Designing a nanobody against a Mycolicibacter engbaekii nitroreductase

The target was a nitroreductase from Mycolicibacter engbaekii: MTRAVNGVLTRRIRRGGRLLGNTYGLVLTTVGRRTGTLRSTPVSYFPDGDGRWLIVASAAGAPKNPAWFFNLAAHPDKVQIELPDRTVAVRAEQLHGHQRDVAWQQISSTSKLFQRYAQKTDRELPVILLTEQRAAQES

The starting nanobody, numbered sequentially along its chain, was: QVQLVESGGGLVRTGGSLRLSCAASGSISRINSFKWYRQAPGLQREWIATIYSNGFIMYASSVEGRFTGSRENEETVYLYLNNLEPEDTAVYYCEVRLFLSTPSYWGQGTQVTVSS

Computed backbone of the complex, before any changes:
């Protein structure tokens, strides 16, 4: 995904707009696994209740996982998401087994786009649960 | 327009402590987060901490356990630097991005010098 396209999608997310396939969007920030630098990219998400979001390492059906998947694996507790109304720190967890299957069924039943992504590749698309990290008090 | 002023830097011996502050002023609509960076001479700028509006604080691995952030209010944050080492010598910067904002805002920085 080009830098210009990422800029457009990021601005759309910040204004509350939807992404491709009429999906909700967030801006995901991860710590580079080799560099330690902050990396940001727009990503579709699916709601999973209060303080919980699902994202999919689809890379639009490409044969390899996106770079941010590996960054999350290296630094799962150093993840940020930006939503239209707020920016929060999250912890990332890849779902496996039954949990993954339930989440994937929900995602694929609501998004033909993500069904298509899964059909384009032999790899099982990782489903990632993001959970808000909170302090004792919010301002 | 947002203005950021860092303060609290200075000269301190190895093992010492300092408290840095970052104060935002101007046309502040909503601050997403405050970020702390540092830059030693000849090195690239290094992210060291992010202080979120809900009070959660994320630290870079290089400073975790030694540096502690806190939030005084919506416009002011602190960074407590403990057990300082000569390698912590740098100019420390604060960055803010306003909600829905494209540009980031940076302060002029505050110098921290740790002597052996």
């Amino acid at each position: 995904m080009t830098r210009a396209v990422n800029g457009v999608l990021t601005r759309r997310i910040r204004r509350g707009g939807r992404l491709l396939g009429n999906t909700y969007g967030l801006v995901l920030t991860t710590v580079g696994r080799r560099t330690g630098t902050l990396r940001s990219t727009p990503v579709s998400y699916f709601p999973d209740g209060d303080g919980r979001w699902l994202i999919v390492a689809s890379a639009a059906g490409a044969p390899k996982n996106p770079a941010w998947f590996f960054n999350l694996a290296a630094h799962p507790d150093k993840v940020q998401i930006e939503l239209p109304d707020r920016t929060v720190a999250v912890r990332a967890e890849q779902l496996h087994g039954h949990q993954r299957d339930v989440a994937w069924q929900q995602i694929s039943s609501t998004s033909k786009l993500f069904q298509r992504y899964a059909q384009k590749t032999d790899r099982e698309l990782p489903v990632i649960l993001l959970t808000e990290q909170r302090a004792a008090q919010e301002s | 327009q947002v203005q950021l002023v860092e303060s609290g830097g200075g000269l301190v011996r190895t093992g010492g402590s300092l408290r840095l502050s970052c104060a935002a002023s101007g046309s502040i609509s909503r601050i997403n987060s405050f970020k702390w960076y540092r830059q030693a001479p000849g090195l690239q700028r290094e992210w060291i901490a992010t202080i979120y509006s809900n009070g959660f604080i994320m630290y870079a691995s290089s400073v975790e356990g030694r540096f502690t952030g806190s939030r005084e209010n919506e416009e002011t944050v602190y960074l407590y630097l403990n057990n300082l080492e000569p390698e912590d010598t740098a100019v420390y910067y604060c960055e803010v991005r306003l909600f829905l904002s494209t540009p980031s805002y940076w302060g002029q920085g505050t110098q921290v010098t740790v002597s052996s």

All structures and binding outcomes described here were computed, not measured.

The first mutant, Y52S in the nanobody's CDR2, was predicted to bind far more weakly than the starting design, which served as the template. Y52 had hydrogen-bonded to target Q80 and rested against Q80, T87, V88 and A89. Serine is probably too small to cover that strand surface, and the mutant could not be placed reliably on the target.

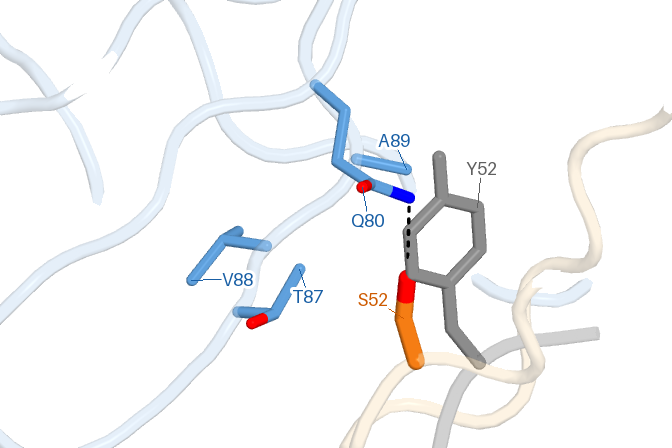
Y52S beside target Q80, T87, V88 and A89, with the old side chain in gray, the new one in orange and target residues in blue. Throughout, dashed lines are the polar contacts of just the one model drawn; a bond that most other predictions lack is treated as absent in the text.

K35L+M58W+F99W also came out far behind in the prediction. In the template, binder K35 lay against target L38, M58 against target K78, V79 and A89, and F99 against target P84 and D85. No trustworthy complex emerged, and the loss could not be assigned to any one mutation.

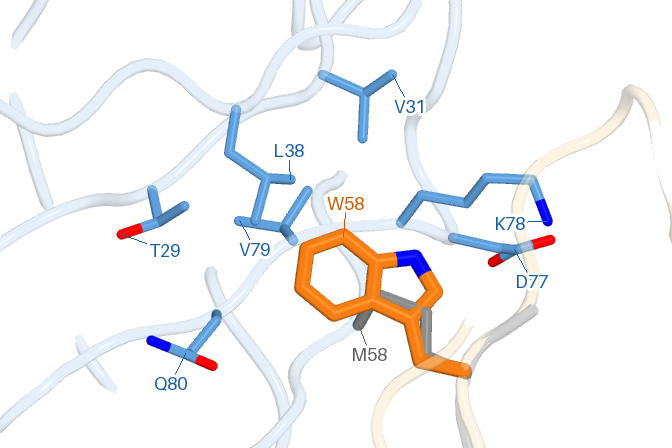
M58W with nearby target residues, including L38, K78, V79 and Q80.

Y52D+M58W+L100Y was much less likely to bind, by the model. It replaced the ring at binder position 52 with a short acid and enlarged both M58 and L100, which had leaned on target R14. Losing the ring may have been enough, but the binding geometry was too uncertain to say.

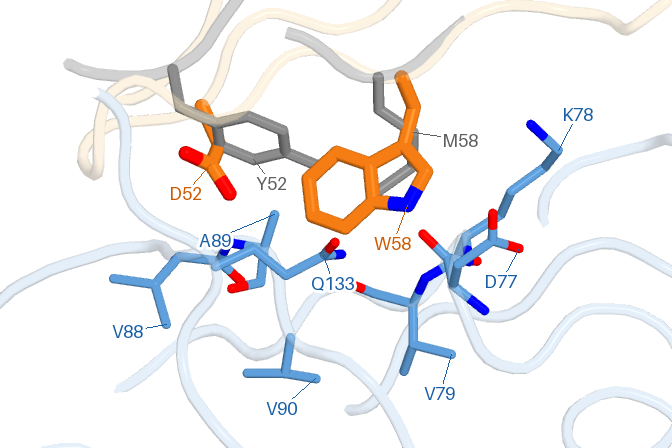
M58W and Y52D laid onto the template's pose, near target K78, V79, V88 and A89.

L100Q, in CDR3, was predicted to be beneficial and became the new template. Where leucine had packed against target R14, glutamine only grazed R14 and P84. A polar side chain may have been more comfortable beside the charged arginine, but the contacts did not explain the gain.

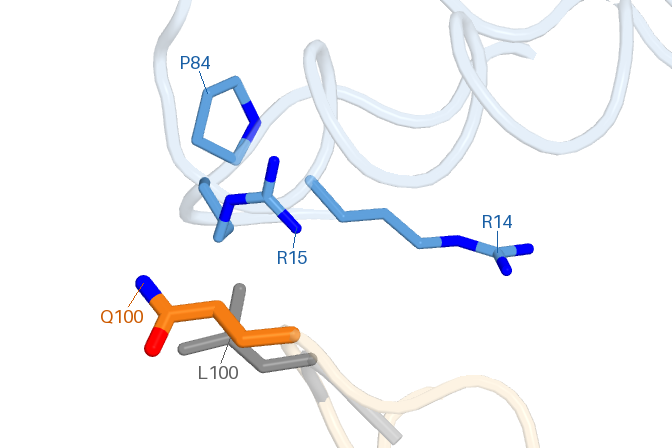
L100Q beside target R14, R15 and P84.

Y52F+G55N+Q100D was predicted to destabilize the complex relative to this new template. F52 kept the tyrosine's packing but lacked the hydroxyl for bonding to target Q80, which took a hydrogen bond from binder K35 instead. N55 and D100 only brushed target A135 and R14, respectively. None of the three stood out as the cause.

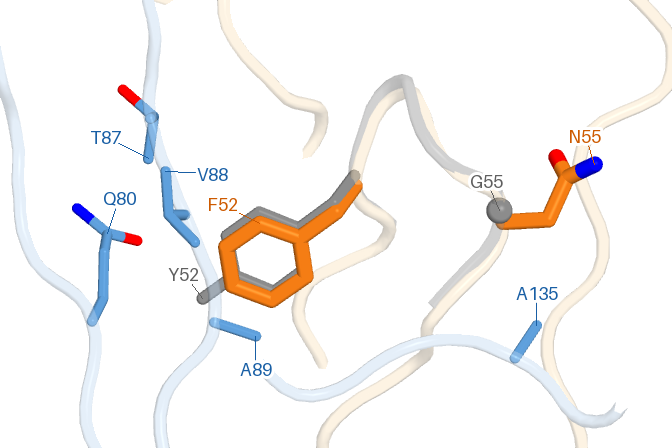
Y52F and G55N with target Q80, T87, V88, A89 and A135.

The prediction also put N32D+T50A+Y52F behind the template. In CDR1, D32 kept the contacts with target T87 and added a hydrogen bond to its backbone, while A50 lost a faint contact with target Q80. Binder K35 again replaced position 52 as the hydrogen-bond partner of Q80, and binder R97 stopped packing on target R14. The extra backbone bond apparently did not cover the losses.

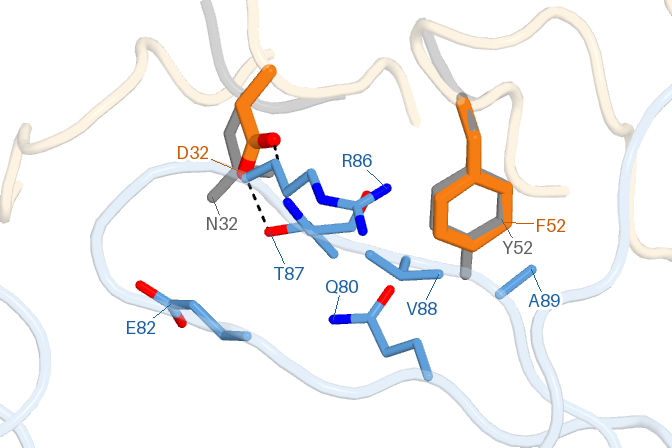
Y52F and N32D near target Q80, E82, R86, T87, V88 and A89.

F56N+Y59W+R97T was predicted to be strongly deleterious. Binder F56 had covered target A89, Q133 and R134, and the backbone of Y59 had hydrogen-bonded to target K78. Binder R97, though pressed against the like-charged target R14, had formed a salt bridge with target E82. The mutant found no convincing position, plausibly because a ring and a salt bridge went at once.

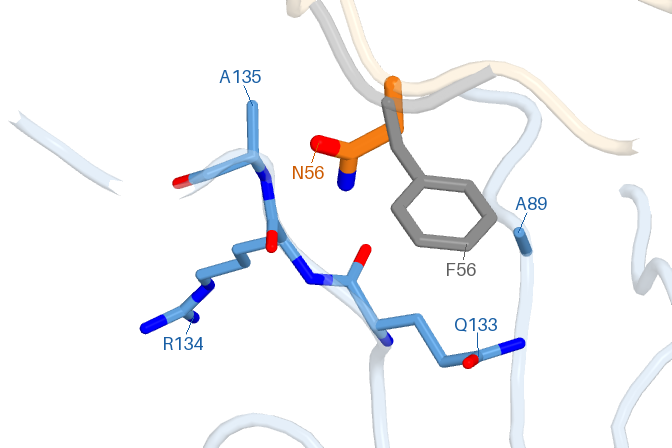
F56N overlaid on the template's pose, with target A89, Q133, R134 and A135.

With Y52L, predicted binding was far weaker. Leucine still reached target V88 and A89, but no longer Q80 or T87. Other binder residues loosened too: N32 and M58 lost packing on target T87 and V79, respectively, and N54 lost its hydrogen bond to the backbone of target Q133. This suggested that position 52 needed the breadth of a flat ring as well as hydrophobicity.

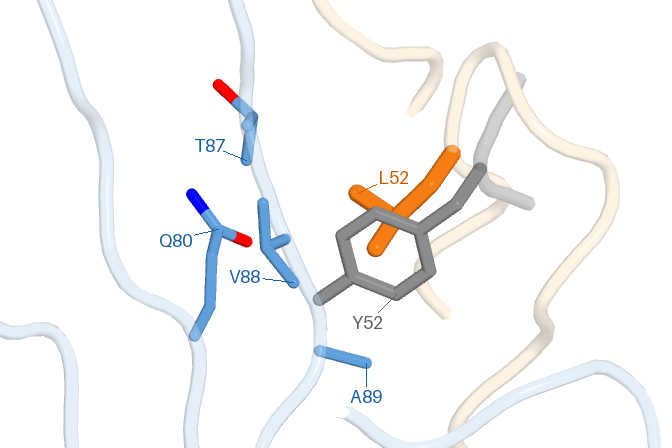
Y52L facing target Q80, T87, V88 and A89.

S101G made binding less likely, by the model. Serine and glycine alike made only glancing contact with target R14, and the differences lay elsewhere. Binder N32 lost its hydrogen bond to target T87, while Y52 and R97 lost packing on target V88 and R14, respectively. A more flexible CDR3 may have shifted how the nanobody sat.

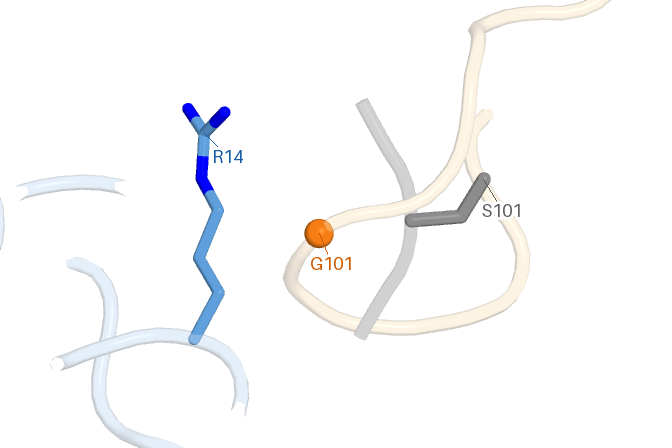
S101G next to target R14.

T102I was predicted to destabilize the complex severely. Threonine had skimmed target R11 and R14, whereas isoleucine settled against R11. Meanwhile, the salt bridge between binder R97 and target E82 disappeared, so the new packing may have come at the cost of a more valuable interaction.

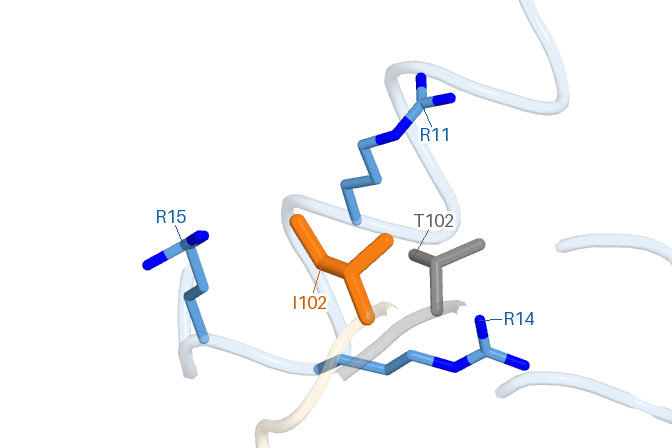
T102I among target R11, R14 and R15.

M58D came out far behind in the prediction, with no dependable placement on the target. Methionine had lain across target K78, V79 and A89. An acid might seem a natural partner for that lysine, but aspartate is short and costly to bury, and probably could not replace the nonpolar contact.

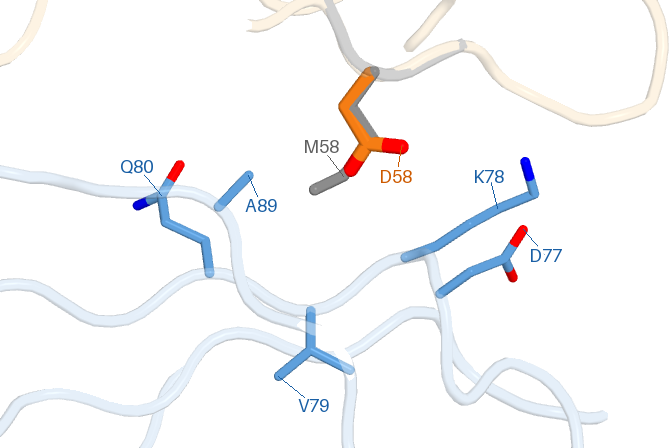
M58D laid onto the template's pose, near target D77, K78, V79, Q80 and A89.

Y52F+Q100L+S101G was predicted to bind more tightly and was carried forward as the template. The restored L100 now nestled against target T10, I13, R14, V27 and E82, and its backbone hydrogen-bonded to R14. G101 lightly touched target T10 and R14, and F52 preserved the ring's packing without the bond to target Q80. Binder N32 let go of target T87, while the charge of binder R97 no longer sat close to target R14.

Leucine had trailed glutamine when position 101 was serine, and S101G alone had been unfavorable, so context mattered. Glycine perhaps let the loop bend enough to seat the leucine, although a contribution from Y52F could not be separated out.

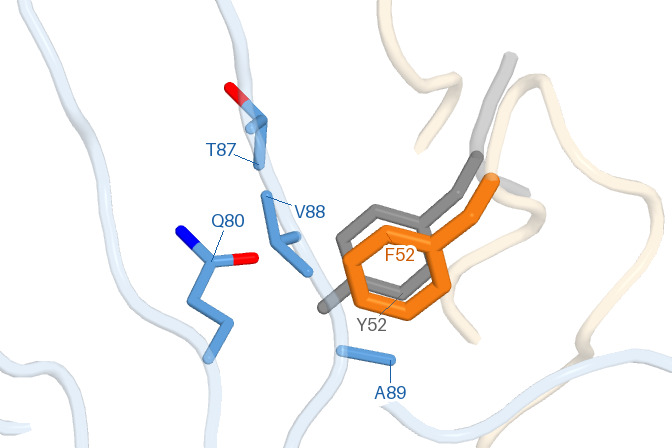
Y52F against target Q80, T87, V88 and A89.

On this template, F52L+F56Y+G101A was predicted to be highly deleterious. L52 again reached only target V88 and A89, while Y56 added packing on target A135 and a hydrogen bond to Q133. A101 merely grazed target R14, and its neighbor L100 came off target T10. Binder N54 and M58 lost their holds on target Q133 and A89, and the repulsion between binder R97 and target R14 returned. New contacts from binder N32 and F99 evidently did not compensate. The earlier leucine result made F52L a likely contributor.

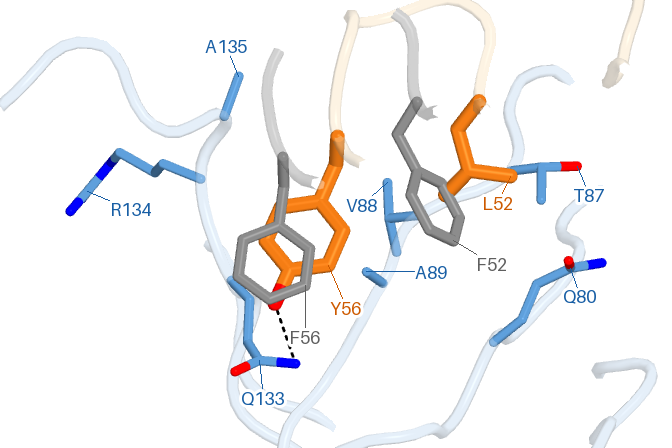
F56Y and F52L with target Q80, T87 to A89 and Q133 to A135.

G55K was predicted to be neutral, and the template stayed as it was. Like glycine, lysine made only marginal contact with target A135, suggesting that this position lay at the rim of the interface, with room for a long side chain but little to gain from it.

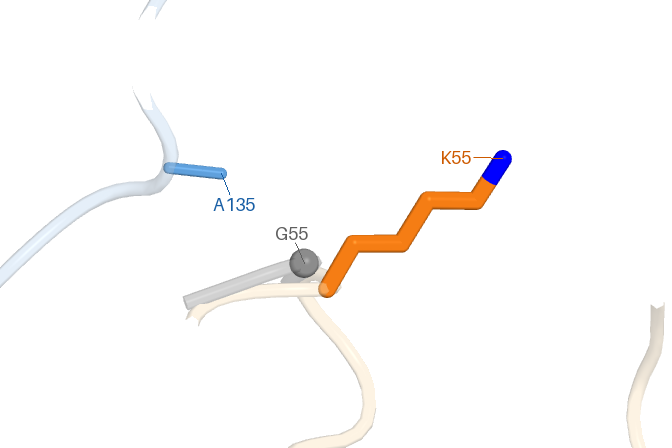
G55K beside target A135.

By the model, S33G+T50R+F52L was far less likely to bind. Binder S33 and T50 had been in slight contact with target T87 and Q80, respectively, and the mutant gave no credible complex for comparison. A bulky arginine may have crowded the interface, but removing the ring at position 52 could also account for the result.

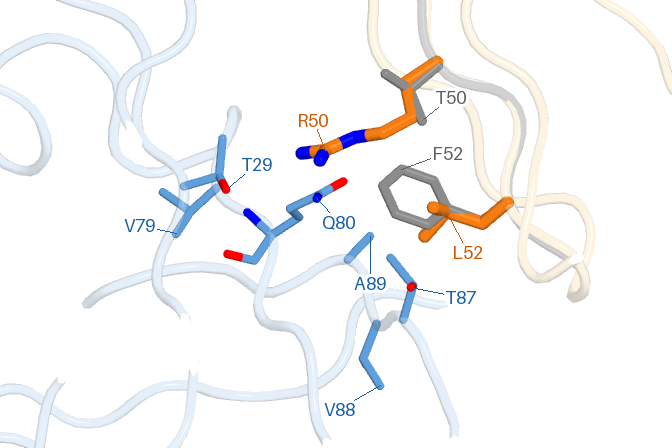
F52L and T50R superimposed on the template's pose, near target T29, V79, Q80 and T87 to A89.

The best design overall was the Y52F+Q100L+S101G mutant: QVQLVESGGGLVRTGGSLRLSCAASGSISRINSFKWYRQAPGLQREWIATIFSNGFIMYASSVEGRFTGSRENEETVYLYLNNLEPEDTAVYYCEVRLFLGTPSYWGQGTQVTVSS

Because position 100 had returned to leucine, it differed from the start only by Y52F+S101G. It came out far ahead of the starting nanobody in the prediction, with a confidently modelled interface.

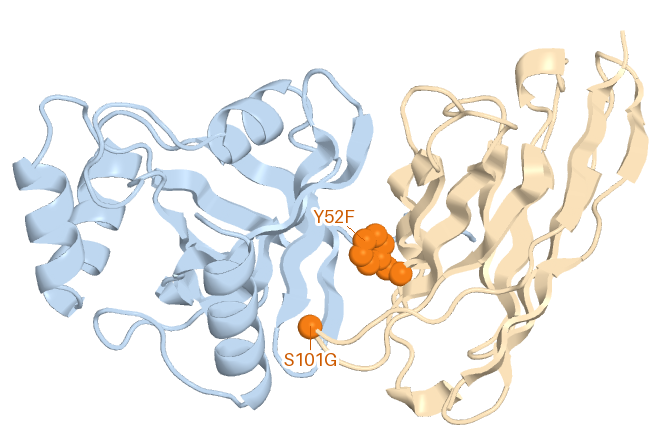
The final complex, with the target in pale blue, the binder in pale orange and the side chains that differ from the start as orange spheres.

Against this target, the predictions favored an aromatic ring at binder position 52, spanning target Q80, T87, V88 and A89. The best design managed without the hydroxyl, but every mutant with serine, aspartate or leucine there fell far behind. Nearby, they favored a flexible, nonpolar M58 over target K78, V79 and A89. In CDR3, the preferred arrangement was a hydrophobic L100 against the target helix bearing T10, I13 and R14, accompanied by G101 and F52, with a positive R97 paired to target E82.

The best design also kept the F56 ring on target A89, Q133 and R134, N54 bonded to target Q133, K35 and W47 on target L38, and Y59 and E64 engaging target K78, though none of these was tested alone. The predictions argued against losing the ring at 52, putting aspartate at 58 or isoleucine at 102, and adding a local contact at the expense of those already holding the interface together.